Researcher: The target is a DUF1735 domain-containing protein from Hymenobacter: MKQPFYTIFFLLFAALTMLTSCEKDDVLDNMVIPQTTITFDDNIDKITADYKVNSTLTLKISGLNTATSVQVTSRYTASGATKTKEVATLIPTNGVATLSVPVSALRNTADGAITGATTTTASRTSNTYSLIVKATLPNNITEQRIFSAIIVQ

The starting nanobody, numbered sequentially like the target, is: EVQLVESGGGLVQPGGSLRLSCAASGRSISDYAMAWFRQAPGQEREFVAGINSNGMRILYADSVRGRFTNSRDNSKNTLYLQMNSLRAEDTAVYYCAAKDESKSDNLVQSSYYDYWGQGTLVTVSS

Predicted starting complex, target first:
Amino acid sequence: MKQPFYTIFFLLFAALTMLTSCEKDDVLDNMVIPQTTITFDDNIDKITADYKVNSTLTLKISGLNTATSVQVTSRYTASGATKTKEVATLIPTNGVATLSVPVSALRNTADGAITGATTTTASRTSNTYSLIVKATLPNNITEQRIFSAIIVQ
Amino acid sequence: EVQLVESGGGLVQPGGSLRLSCAASGRSISDYAMAWFRQAPGQEREFVAGINSNGMRILYADSVRGRFTNSRDNSKNTLYLQMNSLRAEDTAVYYCAAKDESKSDNLVQSSYYDYWGQGTLVTVSS
């Protein structure tokens, strides 16, 4: 009930600070009314992990207290172009959703099979799949966060 | 009870490599998630790398990502840490740890780990 009052107050502050444009206003950055805060792996909040190329990719997504759904999209590079693939749509239970898909699901089959990185930095970079985790909240509000899956041999 | 014994520590020059081993006994590690932690003098113990029970998911601290490789061989009941491109900042006592994976997916926080080795010293110095 008190949240609508704070929401109107925050919007008025945001408008005034944008008019002064030359200064950072840390007040807006620190005045958070959380609707969801996406975190990974029981709130340890690591944003990357390595996965063996022939494995099931698992990722526990938390902080979804008000979210009604979560869409996961893989973003990667193939043939010099950015590609995407829809990986899953998940329904949170008690603020949590778990992604569990084969690693092969991260890449369109038309772009070839995932081969997995060796130990070099270049090989790891070319085998990085950005998982765009997008939560849909009530009133069509969305929030997203990126988790980097590095596929390794 | 599982007992853990680390080995492979030593003195190495910056840019060098070492491979740590953690031999487990008493129980199979196949049901345990495992991790490496390290503690430098005067510092808090910090997470280095974690690996789930089947070895298919691996997490690294940002400071070691790309330089260290965490792996396990459940048939040999052993956890490994391959450390490449070592820096002076990697100087620490390295600890192997194990936890019951069925209770939590958290690979990072030391409070989730029930079993610990006594550590092996790694010194990176000219």
């Amino acid at each position: 009930m008190k949240q609508p009052f704070y929401t109107i107050f925050f919007l008025l502050f945001a408008a005034l600070t944008m008019l002064t444009s030359c200064e950072k206003d840390d007040v807006l950055d620190n005045m958070v009314i959380p609707q969801t805060t996406i975190t990974f792996d029981d709130n340890i909040d690591k944003i990357t992990a390595d996965y063996k190329v022939n494995s099931t990719l698992t990722l526990k997504i938390s902080g979804l207290n008000t979210a009604t759904s979560v869409q996961v999209t893989s973003r990667y590079t193939a043939s010099g172009a950015t590609k995407t693939k829809e990986v899953a749509t998940l329904i949170p239970t008690n603020g949590v959703a778990t992604l569990s898909v084969p690693v092969s699901a991260l890449r369109n089959t038309a772009d070839g099979a995932i081969t997995g990185a060796t130990t070099t930095t270049a090989s790891r970079t070319s085998n990085t799949y950005s998982l765009i985790v997008k939560a849909t909240l009530p009133n069509n509000i969305t929030e997203q966060r990126i988790f980097s899956a590095i596929i390794v041999q | 009870e599982v007992q853990l014994v680390e080995s492979g520590g030593g003195l190495v020059q910056p840019g060098g490599s070492l491979r740590l081993s953690c031999a487990a006994s008493g129980r199979s590690i196949s049901d345990y998630a495992m991790a490496w932690f390290r503690q430098a003098p005067g510092q808090e113990r910090e997470f280095v790398a974690g690996i789930n029970s089947n070895g298919m998911r691996i997490l690294y601290a940002d400071s070691v990502r790309g330089r260290f490789t965490n792996s396990r061989d459940n048939s040999k009941n052993t956890l490994y840490l391959q450390m490449n491109s070592l820096r002076a900042e990697d100087t620490a006592v390295y600890y192997c740890a194990a936890k019951d994976e069925s209770k939590s997916d958290n690979l990072v926080q030391s409070s989730y780990y029930d079993y610990w080795g006594q550590g092996t010293l790694v010194t990176v110095s000219s």

Modeller: The structures are computed rather than measured, so every effect on binding is a prediction.

Researcher: Is binding impaired by Ile58→Tyr, Asp105→Gln, Leu107→Phe and Val108→Asp together?

Modeller: Yes, it is predicted to be severely impaired, with no reliable pose. In the starting design, our template, Ile58 pairs backbones with target Asp50, Asp105's backbone hydrogen-bonds to target Asp42, and Val108 rests on target Ile44 and Lys46. Leu107 has no lasting contact. No single mutation can be blamed.

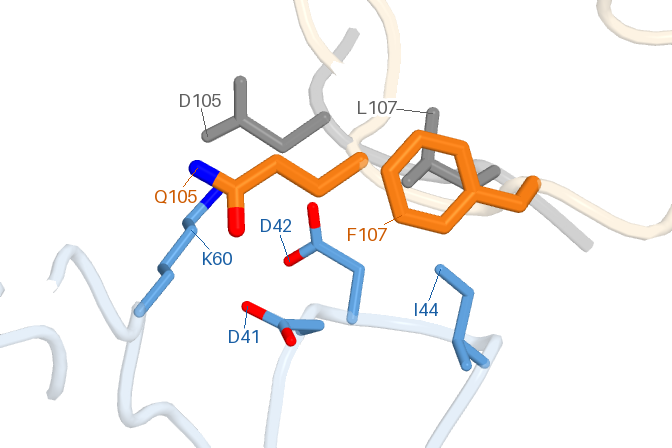
Asp105→Gln and Leu107→Phe near target Asp41, Asp42, Ile44 and Lys60, with old side chains gray, new ones orange and target residues blue. Throughout, dashed lines are the polar contacts of just the one model drawn; the discussion ignores those that don't recur across predictions.

Researcher: Is Ser104→Ala with Val108→Met harmful or helpful to the complex?

Modeller: Very harmful, by prediction, and the pose becomes uncertain. Alanine lacks the hydroxyl with which Ser104, in CDR3, can hydrogen-bond to target Asp42, while methionine may be too long for valine's place.

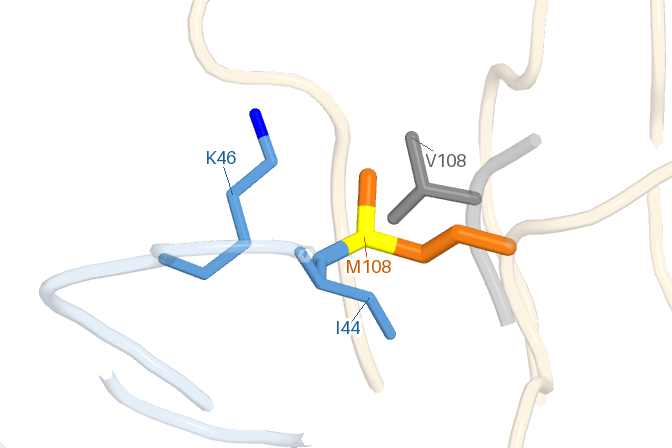
Val108→Met beside target Ile44 and Lys46.

Researcher: Is the variant with Met56→Tyr, Arg57→Val, Ser104→Gln and Asp105→Tyr a stronger binder?

Modeller: No, it is predicted to be far weaker, without a dependable pose. In the template's CDR2, Met56 lies against target Lys52 and Ser55, while Arg57 forms a salt bridge with target Asp41 and hydrogen-bonds to Tyr51 and the Thr58 backbone. Valine cannot supply that charge or reach, one plausible cause.

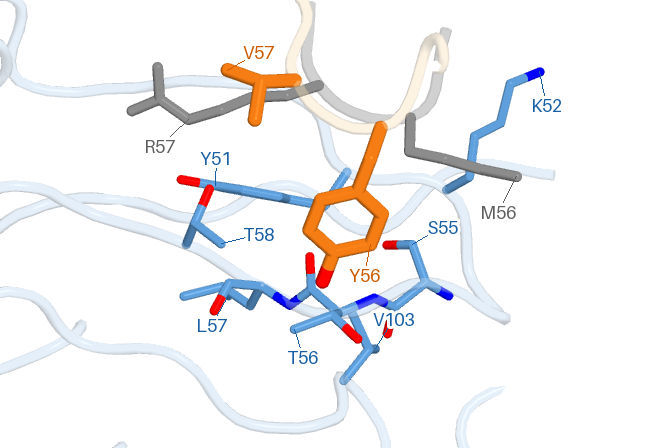
Arg57→Val and Met56→Tyr, overlaid on the template's pose, near target Tyr51, Lys52, Ser55 and Thr58.

Researcher: Do Gly55→Lys, Ile58→Pro, Leu59→Ile and Leu107→Ile make the association less stable?

Modeller: Yes, much less stable in the prediction, which finds no convincing pose. Proline lacks a backbone NH and could disrupt the pairing with target Asp50. Lysine also adds positive charge where Gly55 grazes target Lys52.

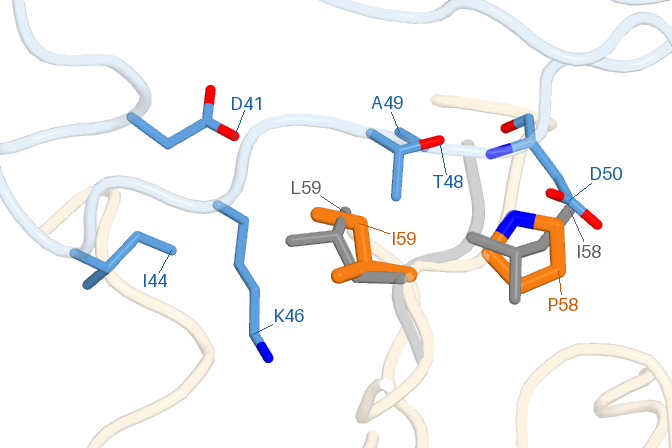
Leu59→Ile and Ile58→Pro, overlaid on the template's pose, near target Lys46, Ala49 and Asp50.

Researcher: Is binding preserved with Gly55→Phe, Ile58→Phe, Leu59→Gln and Ser104→Val?

Modeller: No, predicted binding falls sharply, and the placement is unreliable. Glutamine puts a polar group where Leu59 sits against target Lys46 and Ala49, valine removes Ser104's hydroxyl, and the new rings may crowd CDR2.

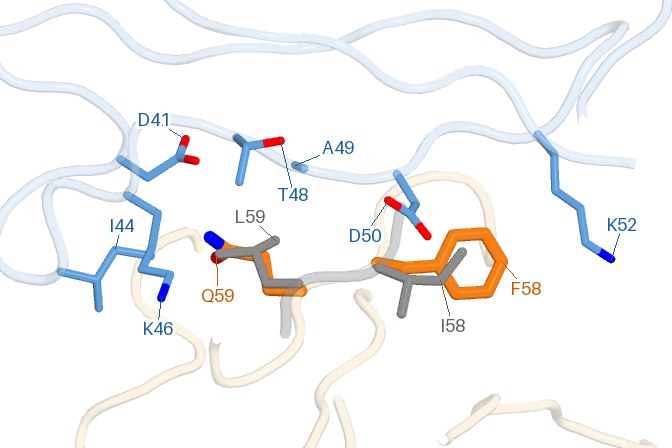
Leu59→Gln and Ile58→Phe near target Lys46, Ala49, Asp50 and Lys52.

Researcher: Is binding impaired by Met56→Asn?

Modeller: Not at all; it is predicted to be enhanced, and this becomes the template. Like methionine, Asn56 pairs backbones with target Lys52 and touches Lys52 and Ser55, so the contacts don't explain the gain. A small amide may simply suit these polar neighbours.

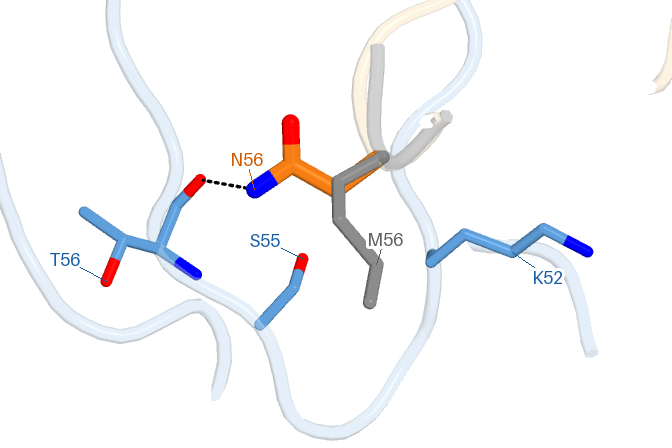
Met56→Asn beside target Lys52, Ser55 and Thr56.

Researcher: Is Arg57→Lys with Val108→Ser harmful or helpful?

Modeller: Very helpful, the prediction says, and both join the template. Lys57 keeps arginine's salt bridge and hydrogen bonds. Ser108 trades valine's nonpolar packing for a hydrogen bond to target Asn43. Nearby, binder Asp105 now touches target Asp41, and binder Asn106 gains a backbone hydrogen bond to it. CDR3 may sit better against this polar loop, though the trial cannot divide the credit.

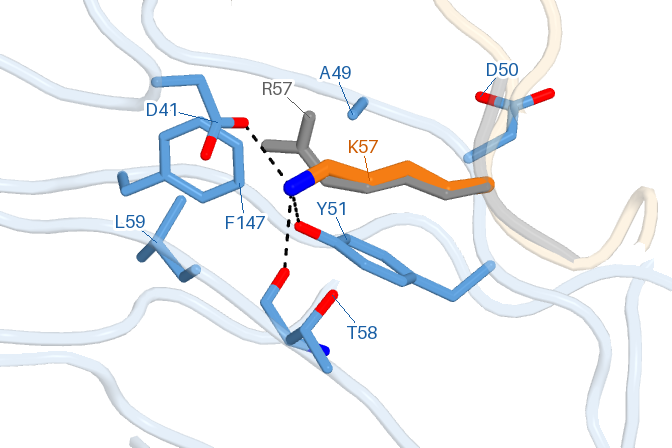
Arg57→Lys among target Asp41, Ala49, Tyr51 and Thr58.

Researcher: Is the variant with Ile58→Phe, Asp105→Val, Asn106→Asp and Leu107→Pro a stronger binder?

Modeller: No, it is expected to be far weaker, and no trustworthy pose emerges. The template's Asn106 hydrogen-bonds to target Asp41, Asp42 and Asn43, so aspartate there would face two like charges. Proline could also distort CDR3.

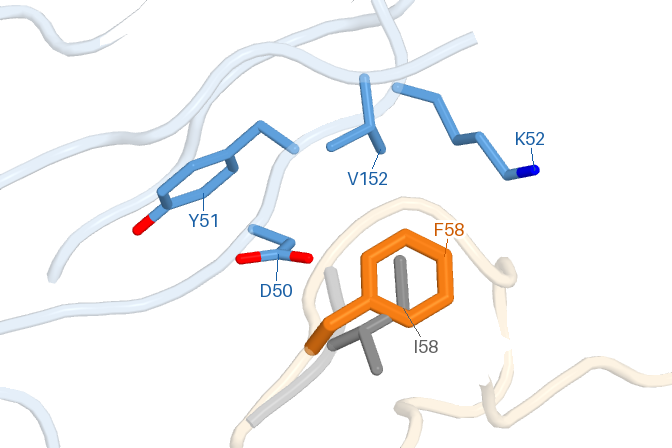
Ile58→Phe, overlaid on the template's pose, near target Asp50, Tyr51 and Lys52.

Researcher: Do Ser104→Lys and Leu107→Pro make the association less stable?

Modeller: Yes, predicted stability drops steeply, leaving the pose unresolved. Lysine might seem a good partner for target Asp42, but it is much longer than the serine bonded there. Leu107 only brushes target Asn43, so any harm from proline probably comes through loop shape.

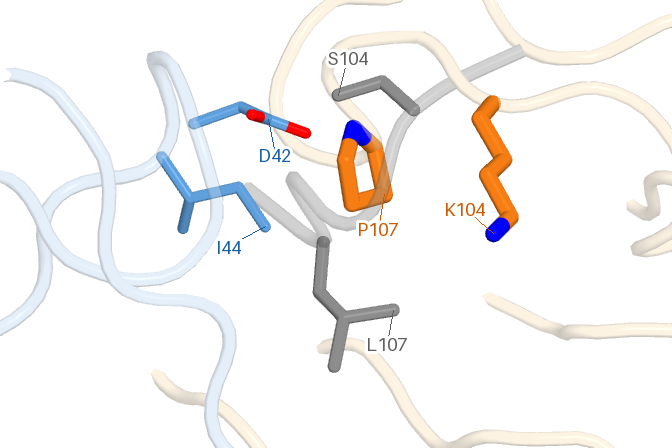
Ser104→Lys and Leu107→Pro near target Asp42 and Ile44.

Researcher: Is binding preserved with Asn56→Met, Lys57→Arg, Asp105→Asn and Ser108→Val?

Modeller: No, it is greatly reduced in the prediction. This restores the starting sequence apart from Asn105. The hydrogen bonds from binder Asn56 to target Thr56, Ser108 to Asn43, and Asn106 to Asp41 disappear. Neutralizing position 105 beside the target's aspartates apparently cannot compensate.

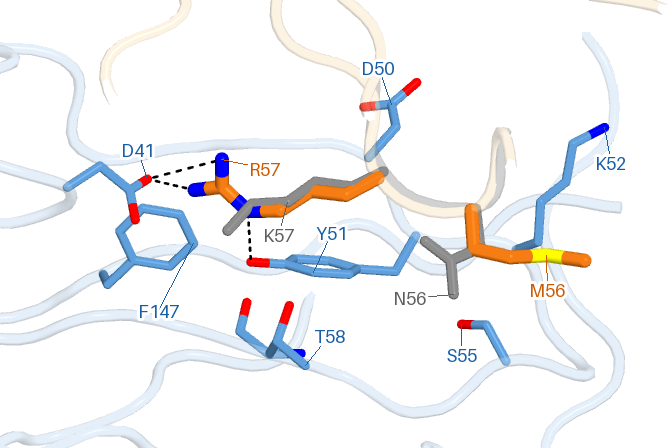
Lys57→Arg and Asn56→Met near target Asp41, Tyr51, Lys52 and Ser55.

Researcher: Is binding impaired by Gln109→Arg?

Modeller: No, it is predicted to be preserved at about the same level, and the template stays. Neither side chain at this CDR3 position makes lasting contact with the target.

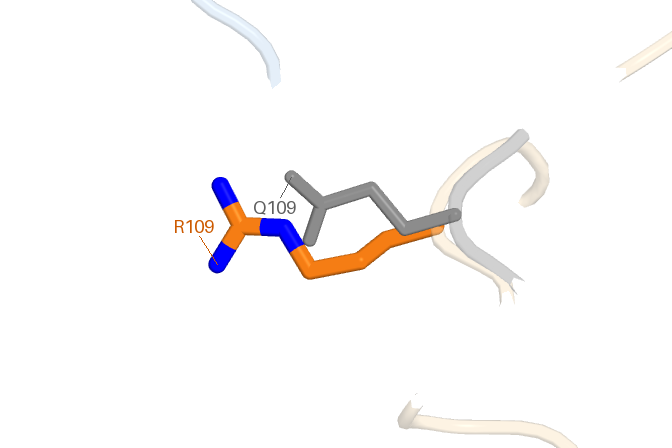
Gln109→Arg, with no target residue close enough to draw.

Researcher: Is Lys57→Arg with Asp105→Tyr harmful or helpful?

Modeller: Strongly harmful, as modelled. Arg57 keeps the salt bridge but loses the hydrogen bond to target Thr58. Tyr105 removes a like charge and still lies against target Asp41 and Lys60, but binder Asn106 loses its backbone bond to Asp41. Either mutation could be responsible.

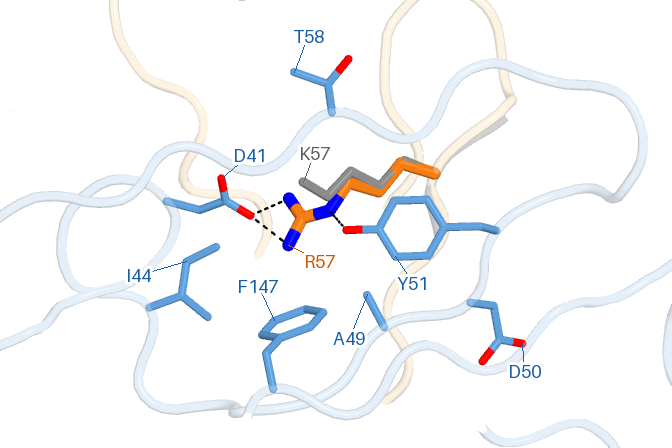
Lys57→Arg near target Asp41, Tyr51 and Thr58.

Researcher: Is the variant with Ile58→Thr, Ser104→Pro, Asp105→Thr and Ser108→Val a stronger binder?

Modeller: No, its predicted binding is much weaker. Thr58 keeps the backbone pairing with target Asp50 but loses isoleucine's packing. Pro104 and Thr105 make no lasting contact, and Val108 exchanges the bond to target Asn43 for contact with Ile44. CDR3 seems to lose much of its grip.

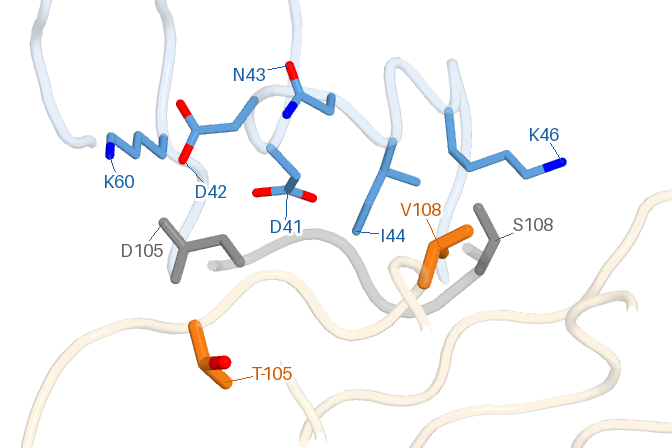
Asp105→Thr and Ser108→Val near target Asp41, Asp42, Asn43 and Ile44.

Researcher: Do Leu59→Ile, Asp105→Ile, Leu107→Met and Gln109→Arg make the association less stable?

Modeller: No, it is predicted to become more stable, and all four enter the template. Ile105 nestles against target Asp41, Asp42 and Lys60 without aspartate's repulsion. Ile59 touches target Ala49 instead of Lys46, while Met107 and Arg109 make no lasting contact. Ile105 is a plausible contributor, though it is not tested alone. Binder Asn106 loses its backbone bond to Asp41 here too, so that bond appears dispensable.

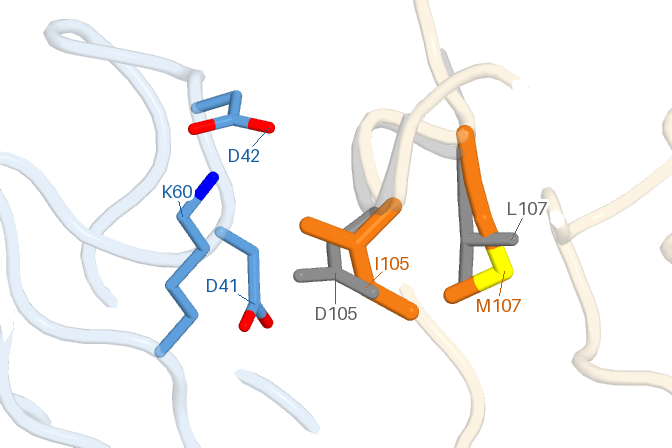
Asp105→Ile and Leu107→Met near target Asp41, Asp42 and Lys60.

Researcher: Is binding preserved with Lys57→Arg alone?

Modeller: No, predicted binding is reduced, so lysine stays. Arginine retains the salt bridge to target Asp41 and packing against Tyr51, but loses the hydrogen bonds to Tyr51 and Thr58 and the contact with Ala49. Lysine's compact tip probably fits better.

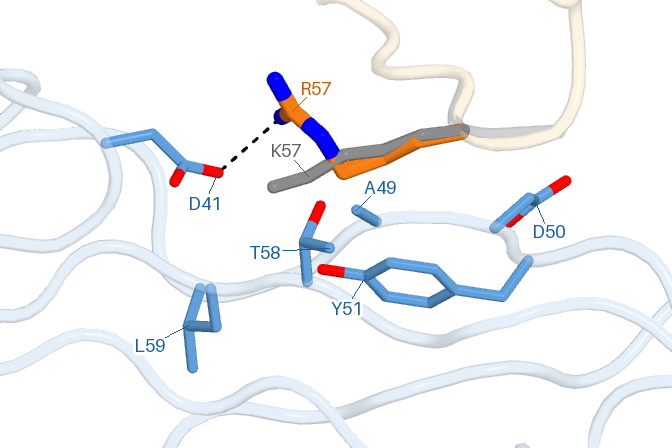
Lys57→Arg among target Asp41, Ala49, Tyr51 and Thr58.

Researcher: Which design is best overall?

Modeller: The one carrying Met56→Asn, Arg57→Lys, Leu59→Ile, Asp105→Ile, Leu107→Met, Val108→Ser and Gln109→Arg. It has a confidently modelled interface and is predicted to bind far better than the start: EVQLVESGGGLVQPGGSLRLSCAASGRSISDYAMAWFRQAPGQEREFVAGINSNGNKIIYADSVRGRFTNSRDNSKNTLYLQMNSLRAEDTAVYYCAAKDESKSINMSRSSYYDYWGQGTLVTVSS

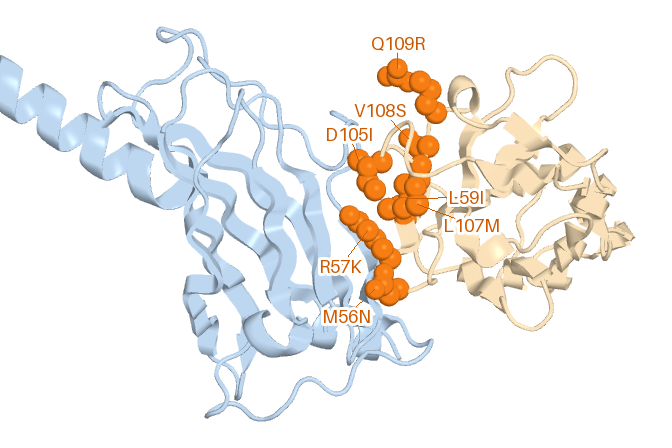
The final complex, with the target pale blue, the binder pale orange and side chains that differ from the start as orange spheres.

Researcher: What does this target want from a binder?

Modeller: The predictions favor a CDR2 that pairs backbones with the target strand at Asp50 and Lys52. On the binder, that goes with a small amide at 56, isoleucines at 58 and 59, and lysine at 57 to reach target Asp41, Tyr51 and Thr58. Binder framework residues Phe47, Tyr60 and Arg65 add packing.

Against the target's Asp41–Asn43 loop, they favor small hydrogen-bonding residues in CDR3, namely Ser104, Asn106 and Ser108, with nonpolar Ile105 between them. Binder positions 107 and 109 contribute little direct contact.

They disfavor methionine at 56 and arginine at 57. Replacing Ile58 or Ser104, introducing proline into either loop, or adding an acid near the target's aspartates also looks risky, although those changes only ever appear alongside others.